The binding site on HitA, a protein from Betaproteobacteria, poses a problem of mixed chemistry. Hydrophobic side chains, which favor burial, share the surface with acids and lysines, which are costly to bury without a polar partner. Here an antibody Fv must accommodate both. All structures and outcomes come from computational prediction, and nothing has been measured in a laboratory.

Target sequence: MTDCIFCKIVSKDIPASIVYEDDDMVCFKDINPSAPVHLLLIPKTHFDSLAHAKPEHEALLGKMMMKVPQIAADNGLANGFKTQINTGKGGGQEVFHLHIHILGRPA

Starting design and initial lead: VH: QITLKESGPTLVKPTQTLTLTCTFSGFSLNTWYISISWIRQPPGKALEWLASILPLDVKFYNPSLKSRLTVTKDTSKNQVVLTMTNMDPVDTATYYCARVGASEDIYWGQGTLVTVSS VL: DIQMTQSPSSLSTSVGDRVTITCRASQDISDYLAWYQQKPGKAPKLLIYDATSLKSGVASRFSGSGSGTDFTFTISSLQPEDVATYFCQQESLLSATFGQGTKLEIK

The predicted pose of the binder on its target:
Amino acid sequence: MTDCIFCKIVSKDIPASIVYEDDDMVCFKDINPSAPVHLLLIPKTHFDSLAHAKPEHEALLGKMMMKVPQIAADNGLANGFKTQINTGKGGGQEVFHLHIHILGRPA
Amino acid sequence: QITLKESGPTLVKPTQTLTLTCTFSGFSLNTWYISISWIRQPPGKALEWLASILPLDVKFYNPSLKSRLTVTKDTSKNQVVLTMTNMDPVDTATYYCARVGASEDIYWGQGTLVTVSS
Amino acid sequence: DIQMTQSPSSLSTSVGDRVTITCRASQDISDYLAWYQQKPGKAPKLLIYDATSLKSGVASRFSGSGSGTDFTFTISSLQPEDVATYFCQQESLLSATFGQGTKLEIK
């Protein structure tokens, strides 16, 4: 989707501090962190929110959730982290490309 | 409270370079969901988007005008600067800066009229 | 590159009449469309966002409908203070595409 900021991070048209990337997903640092470590894990495939997920996204969402603990540990959060998904404007979502927040304070 | 204000010359001669400054307050350009955009409107005509600047110095330009436009920012002054080269009388317009976010999250400056004539 | 085509270009009607203005996008833009009112010498004023949502403080006689490529703006009962130019805009952080505008006058 050409008008999506996070799609442009996936395509490298917008720079980001990438901490993890594979064929399905990208994780990068939030530019205005709300915790000492604040990461955004996104699928390379665009869909607006968790409420817009379709059956074809089931495997991708599973892969992303299973990757979260490794990404958190590699970024200093082995002792615990918060995983948060904001869904829709009412849930505080401001970029409409699905993203998982990974937040914490390193030990 | 969010505010934006355009400043710069109101009269420019053909071939000269226009430099306009957008001074803003009440927010910082530091999140993925906000941009500052320059938009112009010739008298009696449609609005035309010129350029947008995002955090991390990411910039987008109207393809038809891209060779003439430069947008920069000075975060210490809360300013965004538009430069447009080789001005022509057809570039006479009111120039606006705007803070653009998702959905209803948009704030316009009051605009500044720039006349290009001999 | 998205084009916005708006019709009519001008409209003259009477106080109390229903006003309808249409906007067509060259590509599917979902519900990412705004309607603005602009009076001479003033910056545009947002009336409708996300195609159908009324901005807080805007009179209920204004409404929007549509999704995808075809959008409609309606004034249910025209008032004297509604004399202005109205235009649609594709909602975008990265660029903005505007309709040509509809100049609305009272007979």
């Amino acid at each position: 989707m050409t008008d999506c900021i996070f799609c442009k991070i996936v395509s490298k048209d917008i720079p980001a501090s990438i901490v993890y990337e594979d064929d399905d997903m990208v994780c990068f640092k939030d530019i205005n962190p709300s915790a000492p470590v604040h990461l955004l894990l996104i699928p390379k495939t665009h869909f607006d929110s968790l409420a817009h997920a379709k059956p074809e996204h089931e495997a991708l969402l599973g892969k992303m959730m299973m990757k979260v603990p490794q990404i958190a540990a590699d970024n200093g959060l082995a002792n615990g982290f918060k995983t948060q998904i904001n869904t829709g404007k009412g849930g505080g979502q401001e970029v409409f490309h699905l993203h998982i927040h990974i937040l914490g304070r390193p030990a | 409270q969010i505010t934006l204000k355009e400043s710069g010359p109101t009269l420019v001669k053909p071939t000269q370079t226009l430099t306009l400054t957008c001074t803003f307050s009440g927010f910082s350009l530091n999140t993925w969901y906000i941009s500052i955009s320059w938009i112009r409107q010739p008298p009696g005509k449609a609005l035309e988007w010129l350029a947008s600047i995002l955090p991390l110095d990411v910039k987008f330009y109207n393809p038809s005008l891209k060779s003439r436009l430069t947008v920069t920012k000075d975060t210490s002054k809360n300013q965004v600067v538009l430069t447009m080269t080789n001005m022509d009388p057809v570039d006479t317009a009111t120039y606006y800066c705007a803070r653009v976010g998702a959905s209803e999250d948009i704030y316009w400056g009051q605009g500044t009229l720039v006349t290009v004539s001999s | 590159d998205i084009q916005m085509t708006q019709s009519p270009s001008s409209l003259s009607t009477s106080v109390g009449d229903r006003v309808t203005i249409t906007c067509r996008a060259s590509q599917d833009i979902s519900d990412y469309l705004a309607w603005y009112q602009q009076k001479p010498g003033k910056a545009p004023k947002l009336l409708i966002y996300d195609a159908t949502s009324l901005k807080s403080g805007v009179a209920s006689r204004f409404s929007g409908s549509g999704s995808g490529t075809d959008f409609t703006f309606t004034i249910s009962s025209l008032q004297p203070e509604d004399v202005a130019t109205y235009f649609c805009q594709q909602e975008s952080l990265l660029s903005a595409t505007f309709g040509q505008g509809t100049k609305l006058e009272i007979k």

Numbering is sequential along each chain and follows no antibody scheme. Antibody residues are marked VH or VL, and unmarked residues belong to HitA.

## Round 1: VL S92H

VL Ser92, in CDR-L3, hydrogen-bonds to the target's Asp3. With histidine here, the design scores below the starting lead. No reliable binding arrangement emerges, so it is only an inference that the ring fits poorly where a small hydroxyl serves.

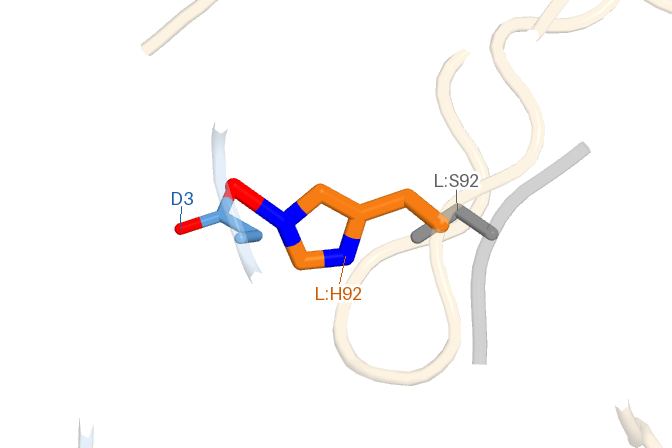
VL S92H beside target Asp3, with the old side chain gray, the new one orange and the target blue. These views use one predicted model apiece and draw its polar contacts as dashes; only those that persist from model to model count as bonds in the text.

## Round 2: VL Y32L

Leucine replaces VL Tyr32 of CDR-L1, a hydrogen-bond partner of Asp48. The variant comes out behind in the prediction. Its placement is uncertain, but leucine's inability to bond to the carboxylate is a plausible cause.

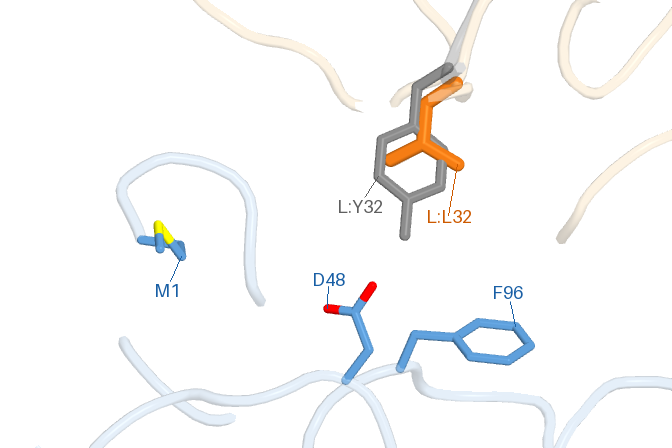
VL Y32L with target Met1, Asp48 and Phe96.

## Round 3: VH F60E/S103K and VL D50E

VH Phe60 rests against Lys8 and Ile14, while Lys89 forms a hydrogen bond with VH Ser103 and a salt bridge with VL Asp50. Changing all three scores below the current lead, with no dependable model of the complex. Lost aromatic packing or repulsion between lysines could contribute.

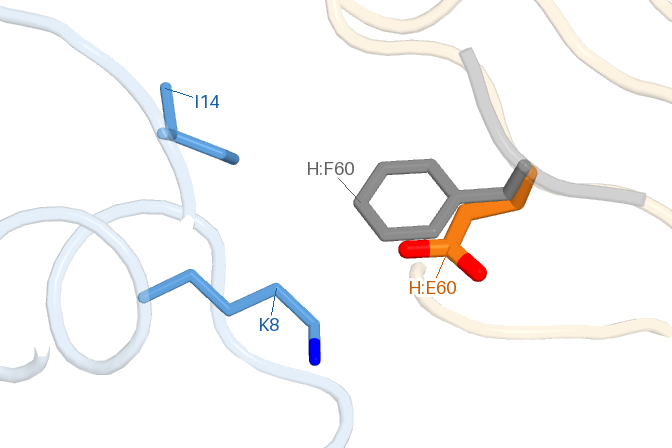
VH F60E, laid onto the earlier design's pose, with target Lys8 and Ile14.

## Round 4: VH N30I and VL Y32F/L93Q

VH Asn30 grazes Ile31 and Asn32, VL Tyr32 bonds to Asp48, and VL Leu93 just reaches Ile5. The triple substitution falls behind and cannot be placed with confidence. Phenylalanine lacks the hydroxyl that meets Asp48, though its share of the loss is unknown.

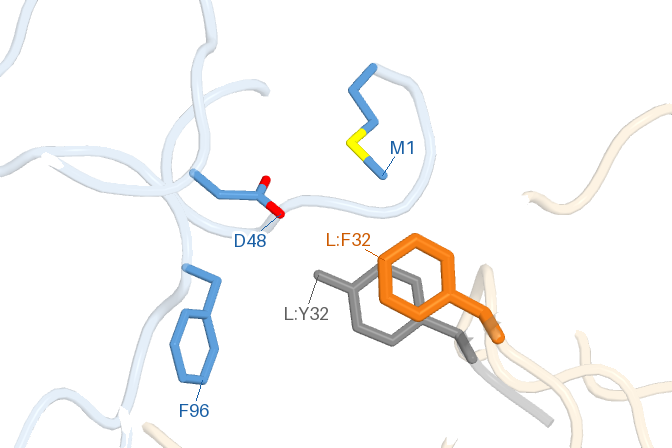
VL Y32F, laid onto the earlier design's pose, with target Met1, Asp48 and Phe96.

## Round 5: VH Y33N/L54F

VH Tyr33 in CDR-H1 lies against Glu94 and hydrogen-bonds to it, and VH Leu54 in CDR-H2 touches Ile5. Shrinking the first while enlarging the second scores below the current lead. The geometry is too uncertain for contacts to explain why.

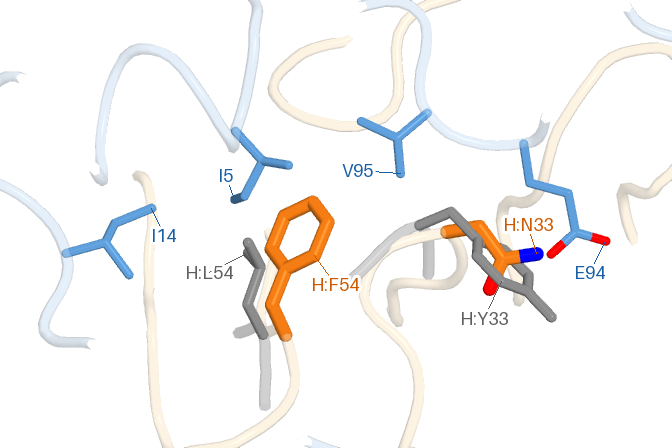
VH Y33N/L54F with target Ile5, Ile14, Glu94 and Val95.

## Round 6: VH V58A and VL Y32R/L94I

VH Val58 contacts Ile14 and Pro15, VL Tyr32 bonds to Asp48, and VL Leu94 lies against Asp3, Ile5 and Lys8. This combination comes out ahead and becomes the current lead.

VH Ala58 retains Ile14, VL Arg32 leans on Phe96, and VL Ile94 retains Asp3 and Lys8. Several hydrophobic contacts disappear, so the gain has no obvious structural explanation, and no single substitution can claim it.

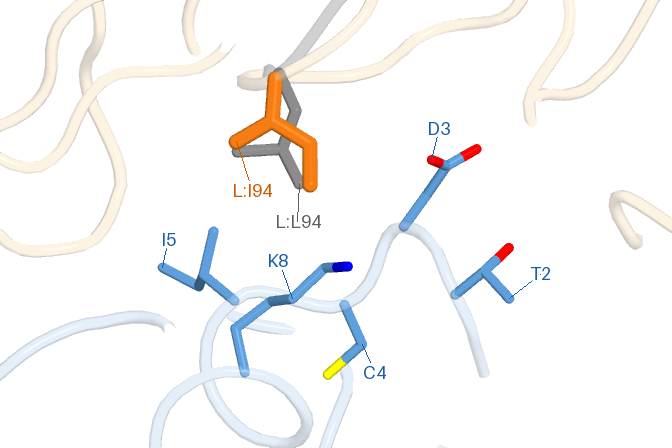
VL L94I with target Thr2, Asp3, Cys4, Ile5 and Lys8.

## Round 7: VH Y33L/S103D

VH Tyr33 still bonds to Glu94, and VH Ser103 in CDR-H3 now simply touches Lys89. Their replacement scores below the current lead. VH Leu33 contacts Glu94 without a hydrogen bond. VH Asp103 gains a salt bridge to Lys89, but VH Glu104 loses its own, suggesting that the added acid merely displaces an existing partner.

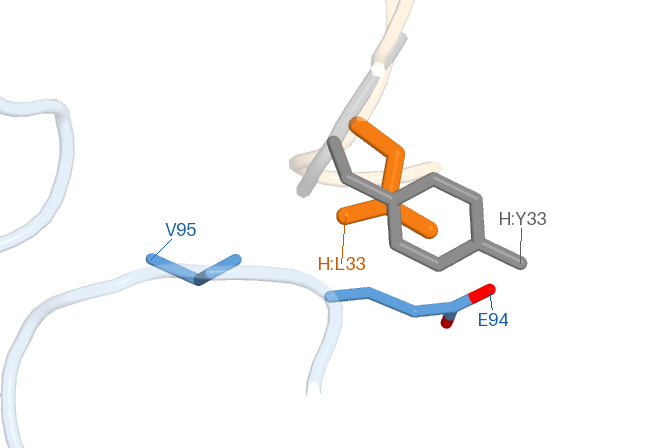
VH Y33L with target Glu94 and Val95.

## Round 8: VH E104T and VL L93F/I94L

VH Glu104 pairs with Lys89, VL Leu93 contacts Ile5, and VL Ile94 contacts Asp3 and Lys8. The prediction puts the variant behind. Both new VL residues keep those partners, whereas VH Thr104 hardly reaches Lys89. The missing salt bridge is the likeliest cause, although it is not tested alone.

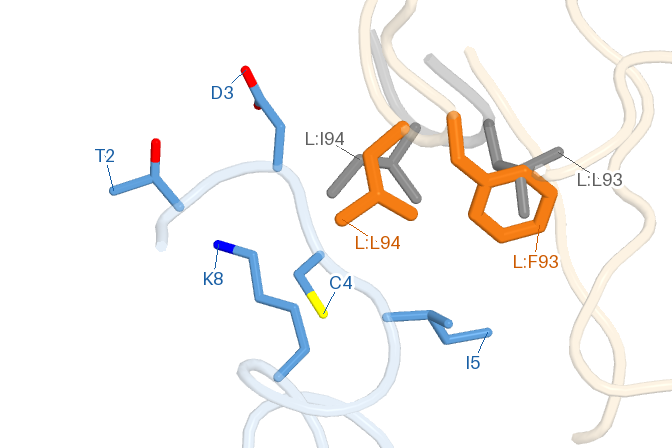
VL L93F/I94L with target Thr2, Asp3, Cys4, Ile5 and Lys8.

## Round 9: VH N30I

Isoleucine replaces VH Asn30, which skims Ile31 and Asn32 from CDR-H1. The result is about level, and the current lead stays. Isoleucine makes equally faint contact, as expected at the edge of an interface.

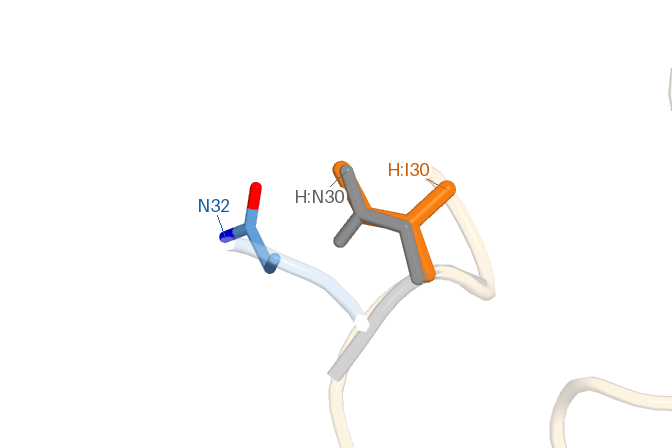
VH N30I with target Asn32.

## Round 10: VH A102T

VH Ala102 in CDR-H3 makes only glancing contact with Glu94. Threonine here scores above the current lead and is carried forward. It hydrogen-bonds to the Glu94 backbone and nestles against Phe96. Having both a hydroxyl and a methyl group probably suits a spot where exposed backbone adjoins an aromatic ring.

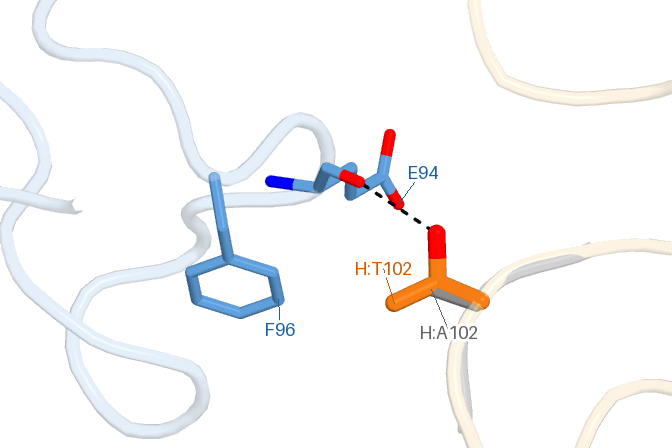
VH A102T with target Glu94 and Phe96.

## Round 11: VH N30D and VL D50E/L93V

VH Asn30 brushes Ile31 and Asn32, VL Asp50 in CDR-L2 pairs with Lys89, and VL Leu93 touches Ile5. Together the substitutions come out behind.

VH Asp30 stays peripheral, VL Glu50 finds no steady partner, and VL Val93 scarcely reaches Ile5. CDR-L3 gains other contacts, but VH Thr102 loses its backbone bond and Phe96 packing. Even conservative changes can apparently disturb an interface beyond their own positions.

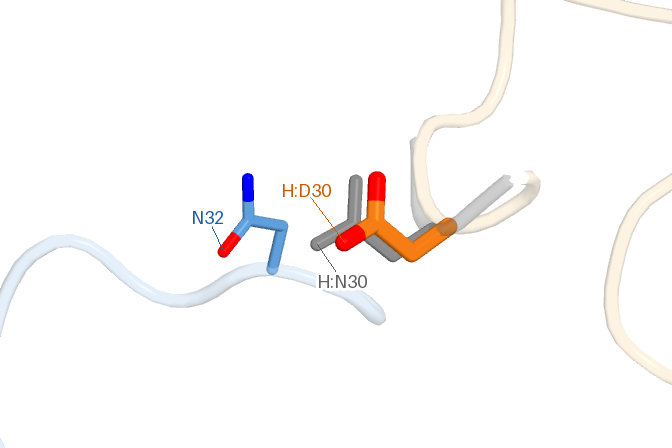
VH N30D with target Asn32.

## Round 12: VH N30Y

VH Asn30, still in light contact with Ile31 and Asn32, becomes tyrosine. The design roughly ties with the current lead and is not kept. Tyrosine packs against Ile31 and bonds to its backbone, so added contacts need not improve a prediction.

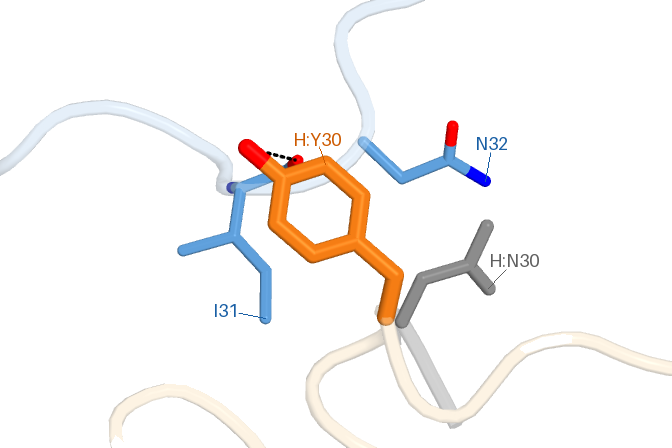
VH N30Y with target Ile31 and Asn32.

## Round 13: VH T31K/Y33H

In CDR-H1, VH Thr31 touches Asn32, and VH Tyr33 now rests on Glu94 and Val95. The double substitution comes out ahead, and both changes are kept.

VH Lys31 only grazes Ile31 and Asn32, while VH His33 stays against Glu94. Between them, VH Trp32 gains a hydrogen bond to Asp30 and packing with Asp30 and Leu40. The benefit may come from reseating this tryptophan.

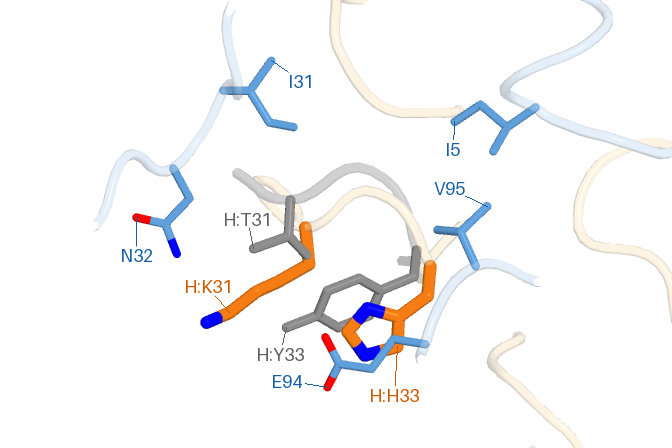
VH T31K/Y33H with target Ile5, Ile31, Asn32, Glu94 and Val95.

## Round 14: VL I94Y

Tyrosine replaces VL Ile94, which now contacts Asp3, Cys4 and Lys8. This scores below the current lead. The tyrosine keeps those partners and bonds to the backbone of Thr2, Asp3 and Cys4, but VH Thr102 loses its Glu94 bond and Phe96 contact. The larger ring may shift the antibody, trading a local gain for a loss elsewhere.

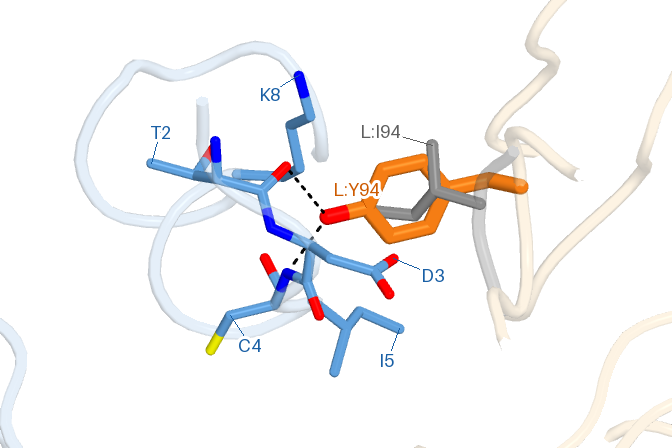
VL I94Y with target Thr2, Asp3, Cys4, Ile5 and Lys8.

## Round 15: VL R32S

By this stage VL Arg32 forms a salt bridge with Asp48. Serine in its place comes out far behind. It makes no stable target contact, and CDR-H2 packing also rearranges. Serine is uncharged and probably too short to reach the acid that tyrosine and arginine can both engage.

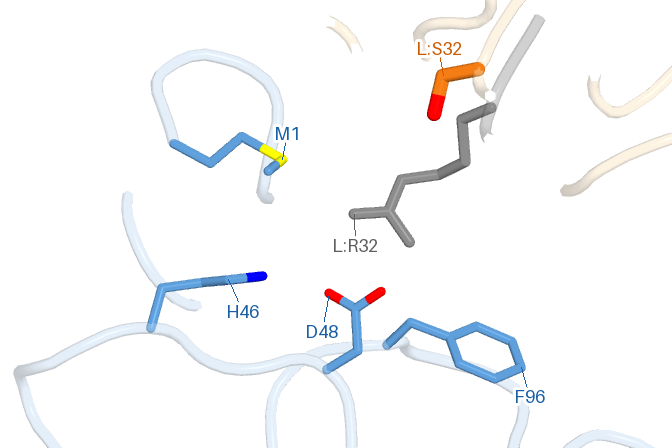
VL R32S with target Met1, His46, Asp48 and Phe96.

## Round 16: VH L56V

VH Leu56 in CDR-H2 lies against Ile14, Ala16 and Ile31. The valine variant scores above the current lead and replaces it. VH Val56 contacts Pro15 and Ile31, and VH Asn30 and VH Lys31 settle against Asn32. VH Trp32 gains Ile5 as VH Leu54 loses it, but gives up Leu40 and its Asp30 hydrogen bond. The shorter side chain may let the loops seat better, though these mixed changes leave that uncertain.

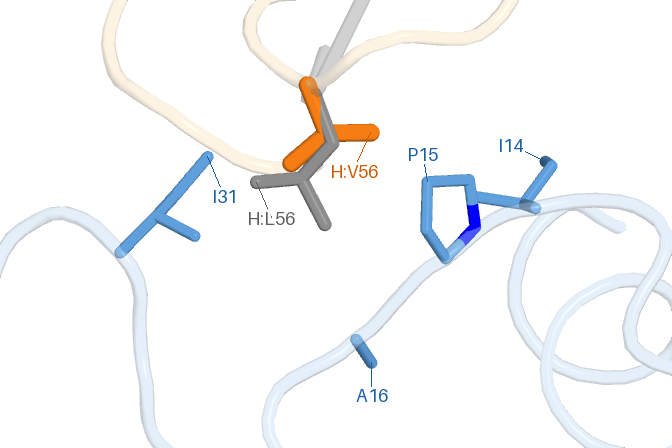
VH L56V with target Ile14, Pro15, Ala16 and Ile31.

## The resulting design

The best design carries VH T31K/Y33H/L56V/V58A/A102T and VL Y32R/L94I. It scores far above the start, and its interface is predicted with confidence.

Final sequence: VH: QITLKESGPTLVKPTQTLTLTCTFSGFSLNKWHISISWIRQPPGKALEWLASILPVDAKFYNPSLKSRLTVTKDTSKNQVVLTMTNMDPVDTATYYCARVGTSEDIYWGQGTLVTVSS VL: DIQMTQSPSSLSTSVGDRVTITCRASQDISDRLAWYQQKPGKAPKLLIYDATSLKSGVASRFSGSGSGTDFTFTISSLQPEDVATYFCQQESLISATFGQGTKLEIK

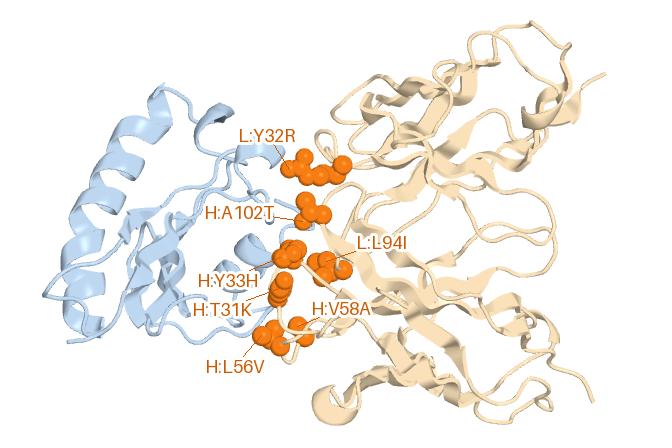
The final complex, with HitA pale blue, the antibody pale orange and side chains that differ from the start as orange spheres.

The favored models center on VH Trp32, never substituted here, against Ile5, Phe6, Ile9, Phe28 and Ile31. Nonpolar CDR-H2 residues cover Ile14, Pro15 and Ile31, with valine preferred to leucine at VH 56, and VL Leu93 adds contact with Ile5.

Around this patch, the predictions favor polar partners of suitable reach. The clearest cases are a long, positive side chain at VL 32 for Asp48, threonine at VH 102 for the Glu94 backbone and Phe96, and a small hydroxyl at VL 92 for Asp3. Combined substitutions give weaker support to an acid at VH 104 for Lys89 and a hydrogen-bonding ring at VH 33 for Glu94. VH 30 tolerates isoleucine or tyrosine without benefit.

The predictions disfavor short or nonpolar residues at VL 32, histidine at VL 92 and tyrosine at VL 94. More generally, they warn against new contacts that come at the expense of CDR-H3's contacts with Lys89, Glu94 and Phe96.